# Mutating a minibinder against an HTH LytTR-type domain-containing protein

The target is a bacterial HTH LytTR-type domain-containing protein.

Target sequence: MKLTMNRITQGEDEVIIKFREMNERIEAIAGMVQGNGCKICAYENGQMYLVLPEHIYYLESVDGITFAYLKDKVCKVQMSLLEASVCYGDRGFFRCAKSMVINIYRIDHLKSEPGNRILATMENGEKVMISRKYAKGLRQILKGGAEEDVYEL

Starting binder sequence: NQAEEDDRRESALYIEARRRLEDAVFLAYDLGFDDDEIEIVEEAQEAAMRVLLGLVDKVLRDPEKVKAFLALLEASVDALIALIEEIYREKNQ

All structures here are computed models, and the binding outcomes drawn from them are predictions, not measurements.

## Step 1: Arg18Lys

Arg18Lys, in helix 1 of the binder, underperforms the starting design in silico. Arg18 lies against the target's Tyr58, Tyr69 and Met100 and forms a salt bridge with its Glu60. Lysine keeps the charge, but the variant cannot be placed reliably on the target. In this sequence, arginine's longer reach or flat guanidinium group may matter, and Arg18 stays.

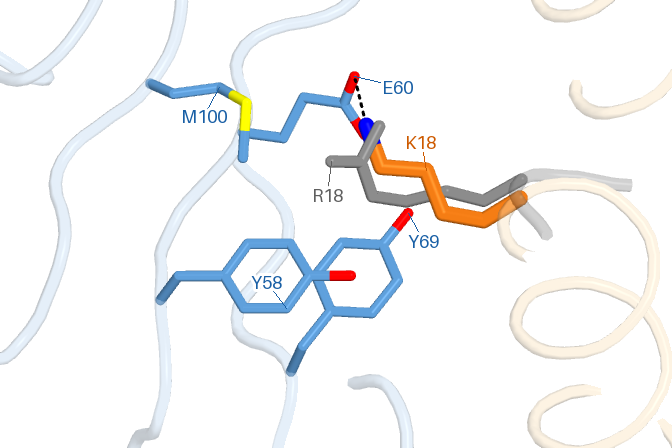
Arg18Lys, with the old side chain in gray, the new one in orange, and target residues Tyr58, Glu60, Tyr69 and Met100 in blue. Here and below, any dashes link polar atoms that lie close in one sampled model; the discussion ignores those that don't recur across predictions.

## Step 2: Asp7Ser and Met49Lys

Asp7Ser in helix 1 comes together with Met49Lys in helix 2, and the predicted effect is strongly positive. Asp7 holds a negative charge close to the target's Glu44, whereas the neutral Ser7 makes a hydrogen bond to it. Met49 only grazes the target's Val62 and Tyr69, while Lys49 rests against target Glu60 and forms a salt bridge with it. The binder's Ser11 also gains packing against target Val74.

Relieving a repulsion and adding a charge pair could both help, but this step cannot separate their contributions. Both mutations are carried forward in the best design so far.

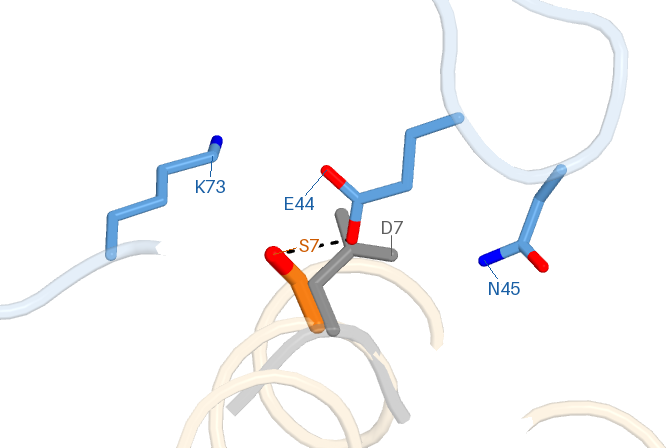
Asp7Ser with target residues Glu44, Asn45 and Lys73.

## Step 3: Arg50His

With Arg50His in helix 2, the binder underperforms the best design so far by a wide margin in silico. Both side chains touch the target's Asp63, but histidine is shorter and mostly uncharged at neutral pH, so it probably complements an acid less well. The binder's Arg18 also loses a hydrogen bond to target Tyr58. The mutation is dropped.

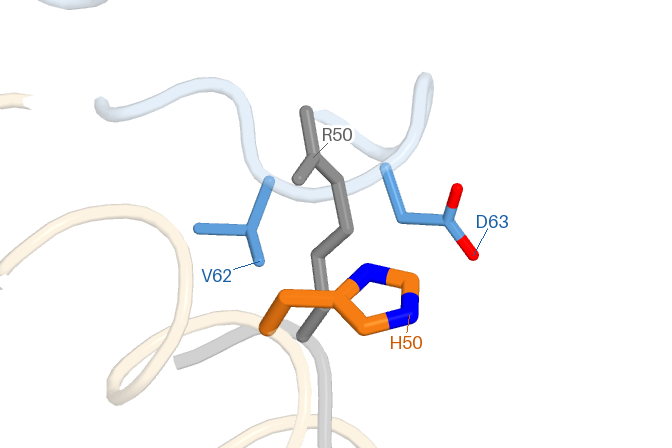
Arg50His with target residues Val62 and Asp63.

## Step 4: Asp6Gln and Arg18Phe

The predicted effect of Asp6Gln and Arg18Phe, both in helix 1, is strongly negative. Asp6 only brushes the target's Asn45, while Arg18 engages the target's Tyr58, Tyr69 and Glu60. The variant yields no dependable model of the complex. Phenylalanine can supply neither arginine's salt bridge nor its hydrogen bond, which is a plausible cause, although Asp6Gln may contribute. Neither mutation is kept.

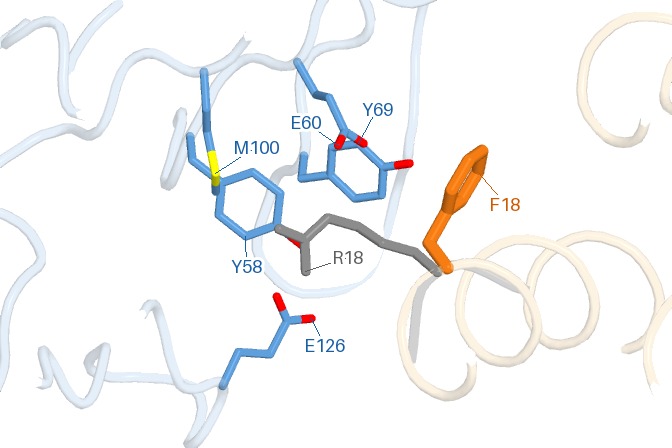
Arg18Phe, laid onto the earlier design's pose, with target residues Tyr58, Glu60, Tyr69, Met100 and Glu126.

## Step 5: Lys49Val

Lys49Val, in helix 2, heavily underperforms in silico. A short, nonpolar valine cannot reproduce the salt bridge from Lys49 to the target's Glu60, and the binder's placement becomes uncertain. Because Ser7 is still present in the binder, the result suggests that Lys49 matters in its own right. The lysine stays.

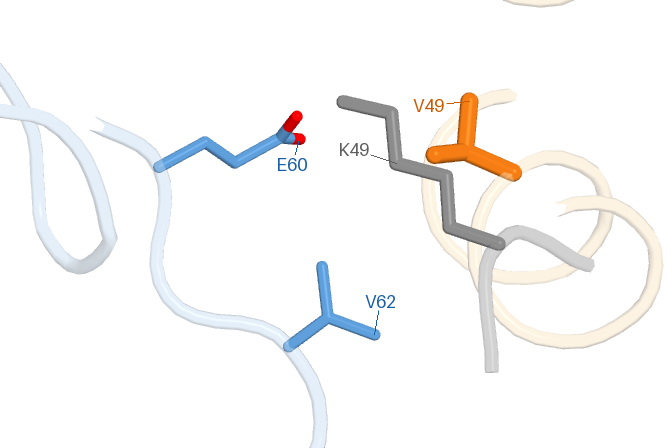
Lys49Val with target residues Glu60 and Val62.

## Step 6: Tyr29Leu and Lys49Tyr

Combining Tyr29Leu in helix 1 with Lys49Tyr in helix 2 has a large negative predicted effect. Tyr29 lies against the target's Arg117 and Met129, of which Leu29 reaches only Met129. Tyr49 still touches target Glu60 and makes a hydrogen bond to target Tyr69, but the salt bridge is gone.

New packing appears elsewhere, with the binder's Asp35, Ile38 and Arg50 meeting the target's Arg132, Arg117 and Val62, respectively. These additions apparently do not make up for the losses. Either mutation could be responsible, and both are discarded.

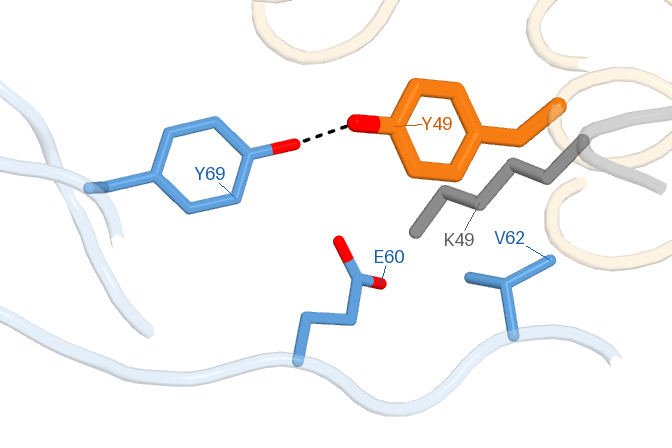
Lys49Tyr with target residues Glu60, Val62 and Tyr69.

## Step 7: Glu46Arg

Glu46Arg reverses a charge in helix 2, and the predicted effect is neutral. Glu46 has no consistent target partner in the best design so far. Arg46 sits near the like-charged Lys98 of the target, while the binder's Arg18 gains a salt bridge to target Glu126. These changes may offset each other, or both may be minor. Glu46 is retained.

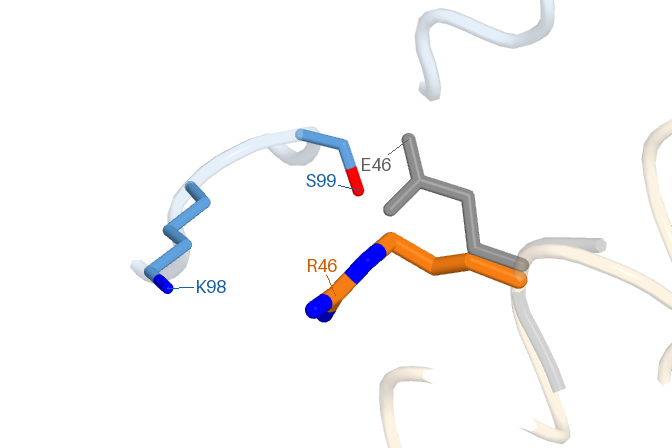
Glu46Arg with target residues Lys98 and Ser99.

## Step 8: Ser76Asn

In helix 3, Ser76Asn underperforms in silico. Neither residue makes lasting contact with the target, so direct interactions do not explain the result. The binder's Leu53 does lose its packing against target Val62, which could reflect a small shift within the helical bundle. Ser76 stays.

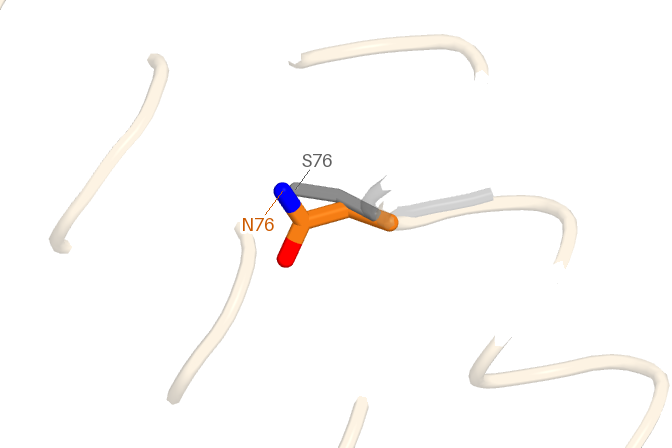
Ser76Asn, with no target residue close enough to be drawn.

## Step 9: Leu53Asp

For Leu53Asp, in helix 2, the predicted effect is sharply negative. Leu53 makes a hydrophobic contact with the target's Val62, and with aspartate there the modeling finds no convincing bound arrangement. A likely reason is the cost of stripping water from a carboxylate to set it against a nonpolar surface. The mutation is not kept.

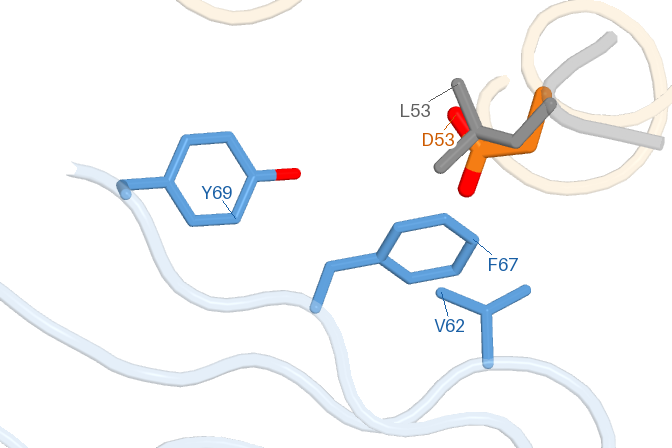
Leu53Asp with target residues Val62, Phe67 and Tyr69.

## Step 10: Arg18Leu

Arg18Leu, in helix 1, greatly underperforms the best design so far in silico. Leucine can neither pair with the target's Glu60 nor donate a side-chain hydrogen bond to its Tyr58, as arginine does, and the modeled complex is unreliable. With no second mutation involved, this is more direct evidence than step 4 that a purely hydrophobic side chain suits the site poorly. Arg18 remains.

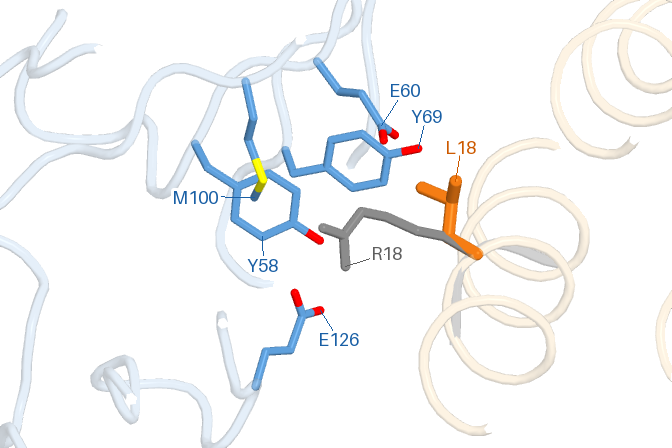
Arg18Leu, laid onto the earlier design's pose, with target residues Tyr58, Glu60, Tyr69, Met100 and Glu126.

## Step 11: Tyr29Ile

The helix 1 mutation Tyr29Ile has a negative predicted effect. Like leucine in step 6, isoleucine keeps the contact with target Met129 and loses the one with target Arg117. A broad aromatic ring probably offers that arginine a better surface than a shorter aliphatic group does. In addition, the binder's Asp30 comes near the like-charged target Glu113, and the binder's Leu53 loses touch with target Val62. Tyr29 is kept.

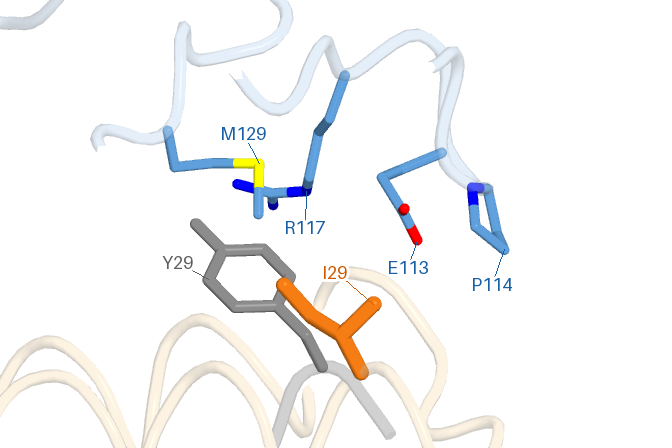
Tyr29Ile with target residues Glu113, Pro114, Arg117 and Met129.

## Step 12: Phe33Leu

Phe33Leu, in the loop after helix 1, performs on a par with the best design so far in silico. Phe33 makes a hydrogen bond to target Arg117 through its backbone, whereas Leu33 has no persistent target contact. Neither that bond nor the ring seems essential. With no advantage predicted, Phe33 stays.

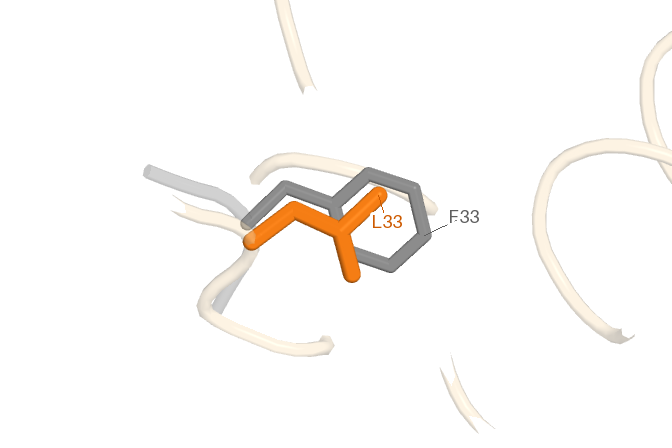
Phe33Leu, with no target residue near enough to be shown.

## Step 13: Asp35Trp

The variant with Asp35Trp, in helix 2, underperforms in silico. Asp35 forms salt bridges with the target's Arg117 and Arg132, while tryptophan only leans against Arg132. The binder's Ser11 also loses its packing against target Val74. This basic patch appears to prefer a small acid to a large neutral ring, and Asp35 is retained.

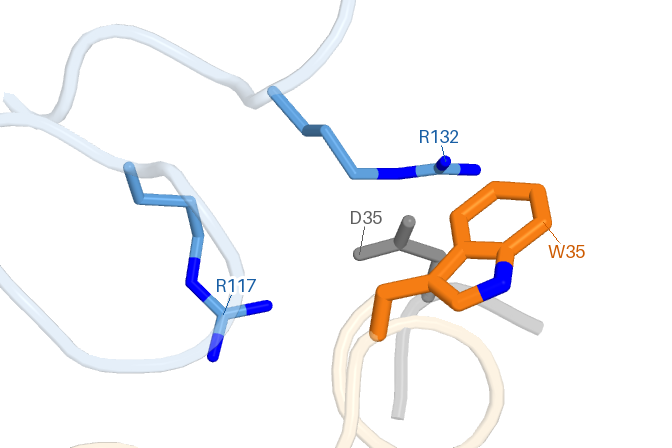
Asp35Trp with target residues Arg117 and Arg132.

## Step 14: Arg50Lys

Arg50Lys, in helix 2, outperforms the best design so far in silico. Arg50 rests against the target's Asp63, and Lys50 keeps that contact while adding a salt bridge to it. Since the charge is unchanged, the gain may come from geometry, with lysine placing its charged tip more favorably. Together with the histidine result, this suggests that both the charge and its placement count. Lys50 is carried forward.

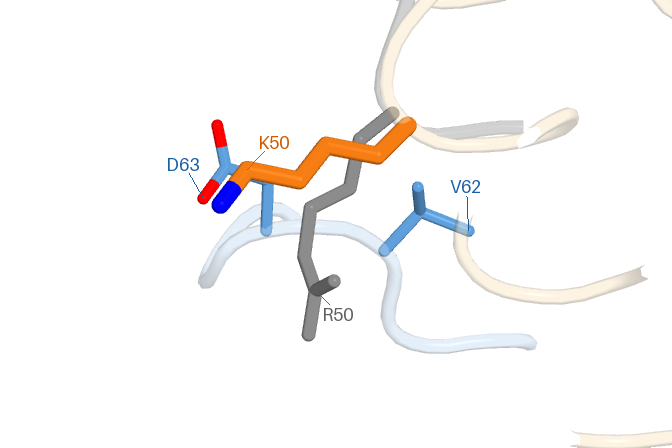
Arg50Lys with target residues Val62 and Asp63.

## Step 15: Leu53Phe

The predicted effect of Leu53Phe, one turn further along helix 2, is positive. In the best design so far, Leu53 touches only Val62 on the target, whereas Phe53 reaches both Val62 and Phe67. The larger ring probably covers this hydrophobic patch more fully, consistent with the poor showing of aspartate. Phe53 joins Ser7, Lys49 and Lys50 in the binder.

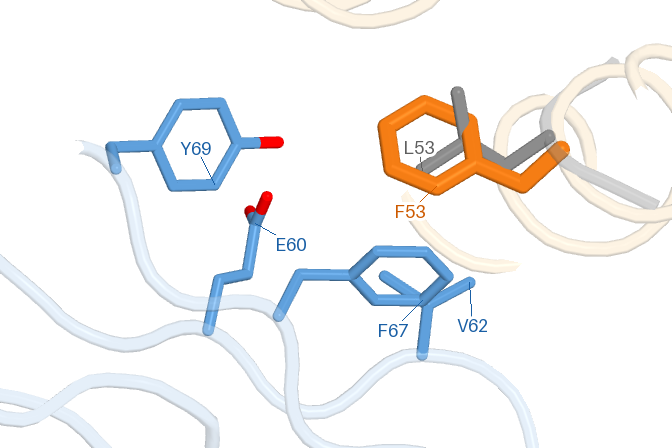
Leu53Phe with target residues Glu60, Val62, Phe67 and Tyr69.

## Step 16: Arg18Lys

Arg18Lys returns in the updated binder, and the predicted effect is about neutral. Lys18 lies against the target's Tyr58, Glu60 and Tyr69 and preserves the salt bridge to Glu60. The hydrogen bond to target Tyr58 disappears, as does a salt bridge from the binder's Arg19 to target Glu126.

The same mutation underperforms in step 1, so its effect depends on the surrounding sequence. The mutations adopted since may steady the complex enough to accommodate lysine. Arg18 is kept.

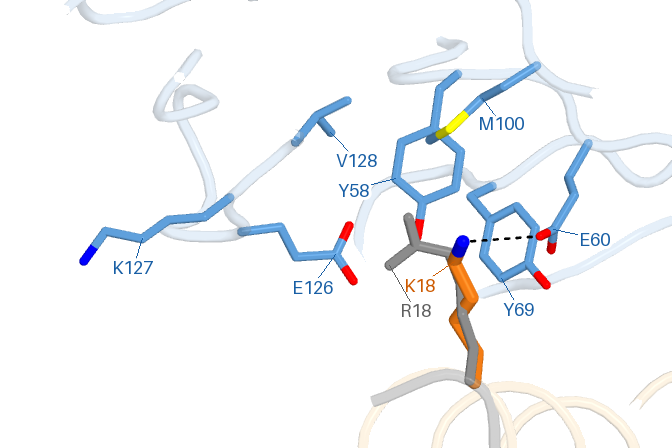
Arg18Lys with target residues including Tyr58, Glu60, Tyr69, Met100 and Glu126.

## Step 17: Ala3Ile and Ile15Met

Ala3Ile and Ile15Met, both in helix 1, leave performance essentially unchanged in silico. Ala3 skims the target's Asn45, and Ile3 finds no regular partner. Ile15 touches target Val74, while Met15 also reaches the target's Asp72 and Lys73. Nonpolar contact with these charged residues may be worth little, though the pairing hides each mutation's own effect. Neither is adopted.

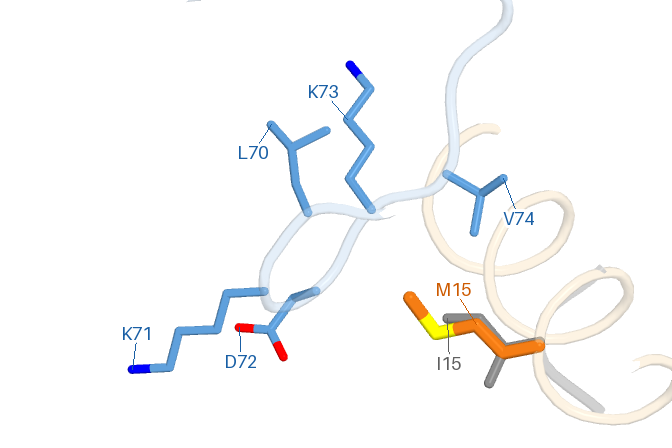
Ile15Met with target residues Leu70, Lys71, Asp72, Lys73 and Val74.

## The final design: Asp7Ser, Met49Lys, Arg50Lys and Leu53Phe

The best design overall is the one from step 15. It far outperforms the starting design in silico, and its interface is modeled with confidence.

Final binder sequence: NQAEEDSRRESALYIEARRRLEDAVFLAYDLGFDDDEIEIVEEAQEAAKKVLFGLVDKVLRDPEKVKAFLALLEASVDALIALIEEIYREKNQ

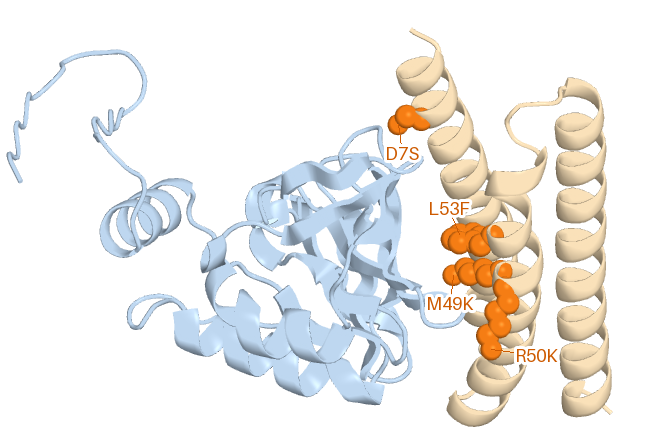
The whole final complex, with the target in pale blue, the binder in pale orange and the side chains that differ from the start as orange spheres.

## What this target wants from a binder

The predictions favor positive side chains facing the target's Glu60 and Asp63. Binder positions 18 and 49 both form salt bridges with Glu60, and every variant that removes either charge fares much worse. Arginine is the safer choice at 18, with lysine tolerated only in the improved sequence. Lysine does best among the residues tried at 49 and 50, although the final model shows Lys50 touching target Asp63 without the salt bridge seen in step 14.

Nonpolar patches appear to suit aromatic residues. Phe53 covers the target's Val62 and Phe67, and Tyr29 spans the target's Met129 and Arg117. The binder's Tyr14 meets target Phe67 and Val74, and its Phe26 meets target Leu119, Lys127 and Met129, although no step tests these two rings. Binder residues Ser11 and Ile15 add further packing against target Val74.

Elsewhere, the models favor complementary charge: an acid at binder position 35 for the target's Arg117 and Arg132, and possibly a small, neutral polar residue at position 7 beside target Glu44. They disfavor hydrophobic residues at binder positions 18 and 49, an aliphatic replacement at 29, tryptophan at 35, histidine at 50 and an acid at 53. Even away from the interface, asparagine at binder position 76 carries a predicted cost.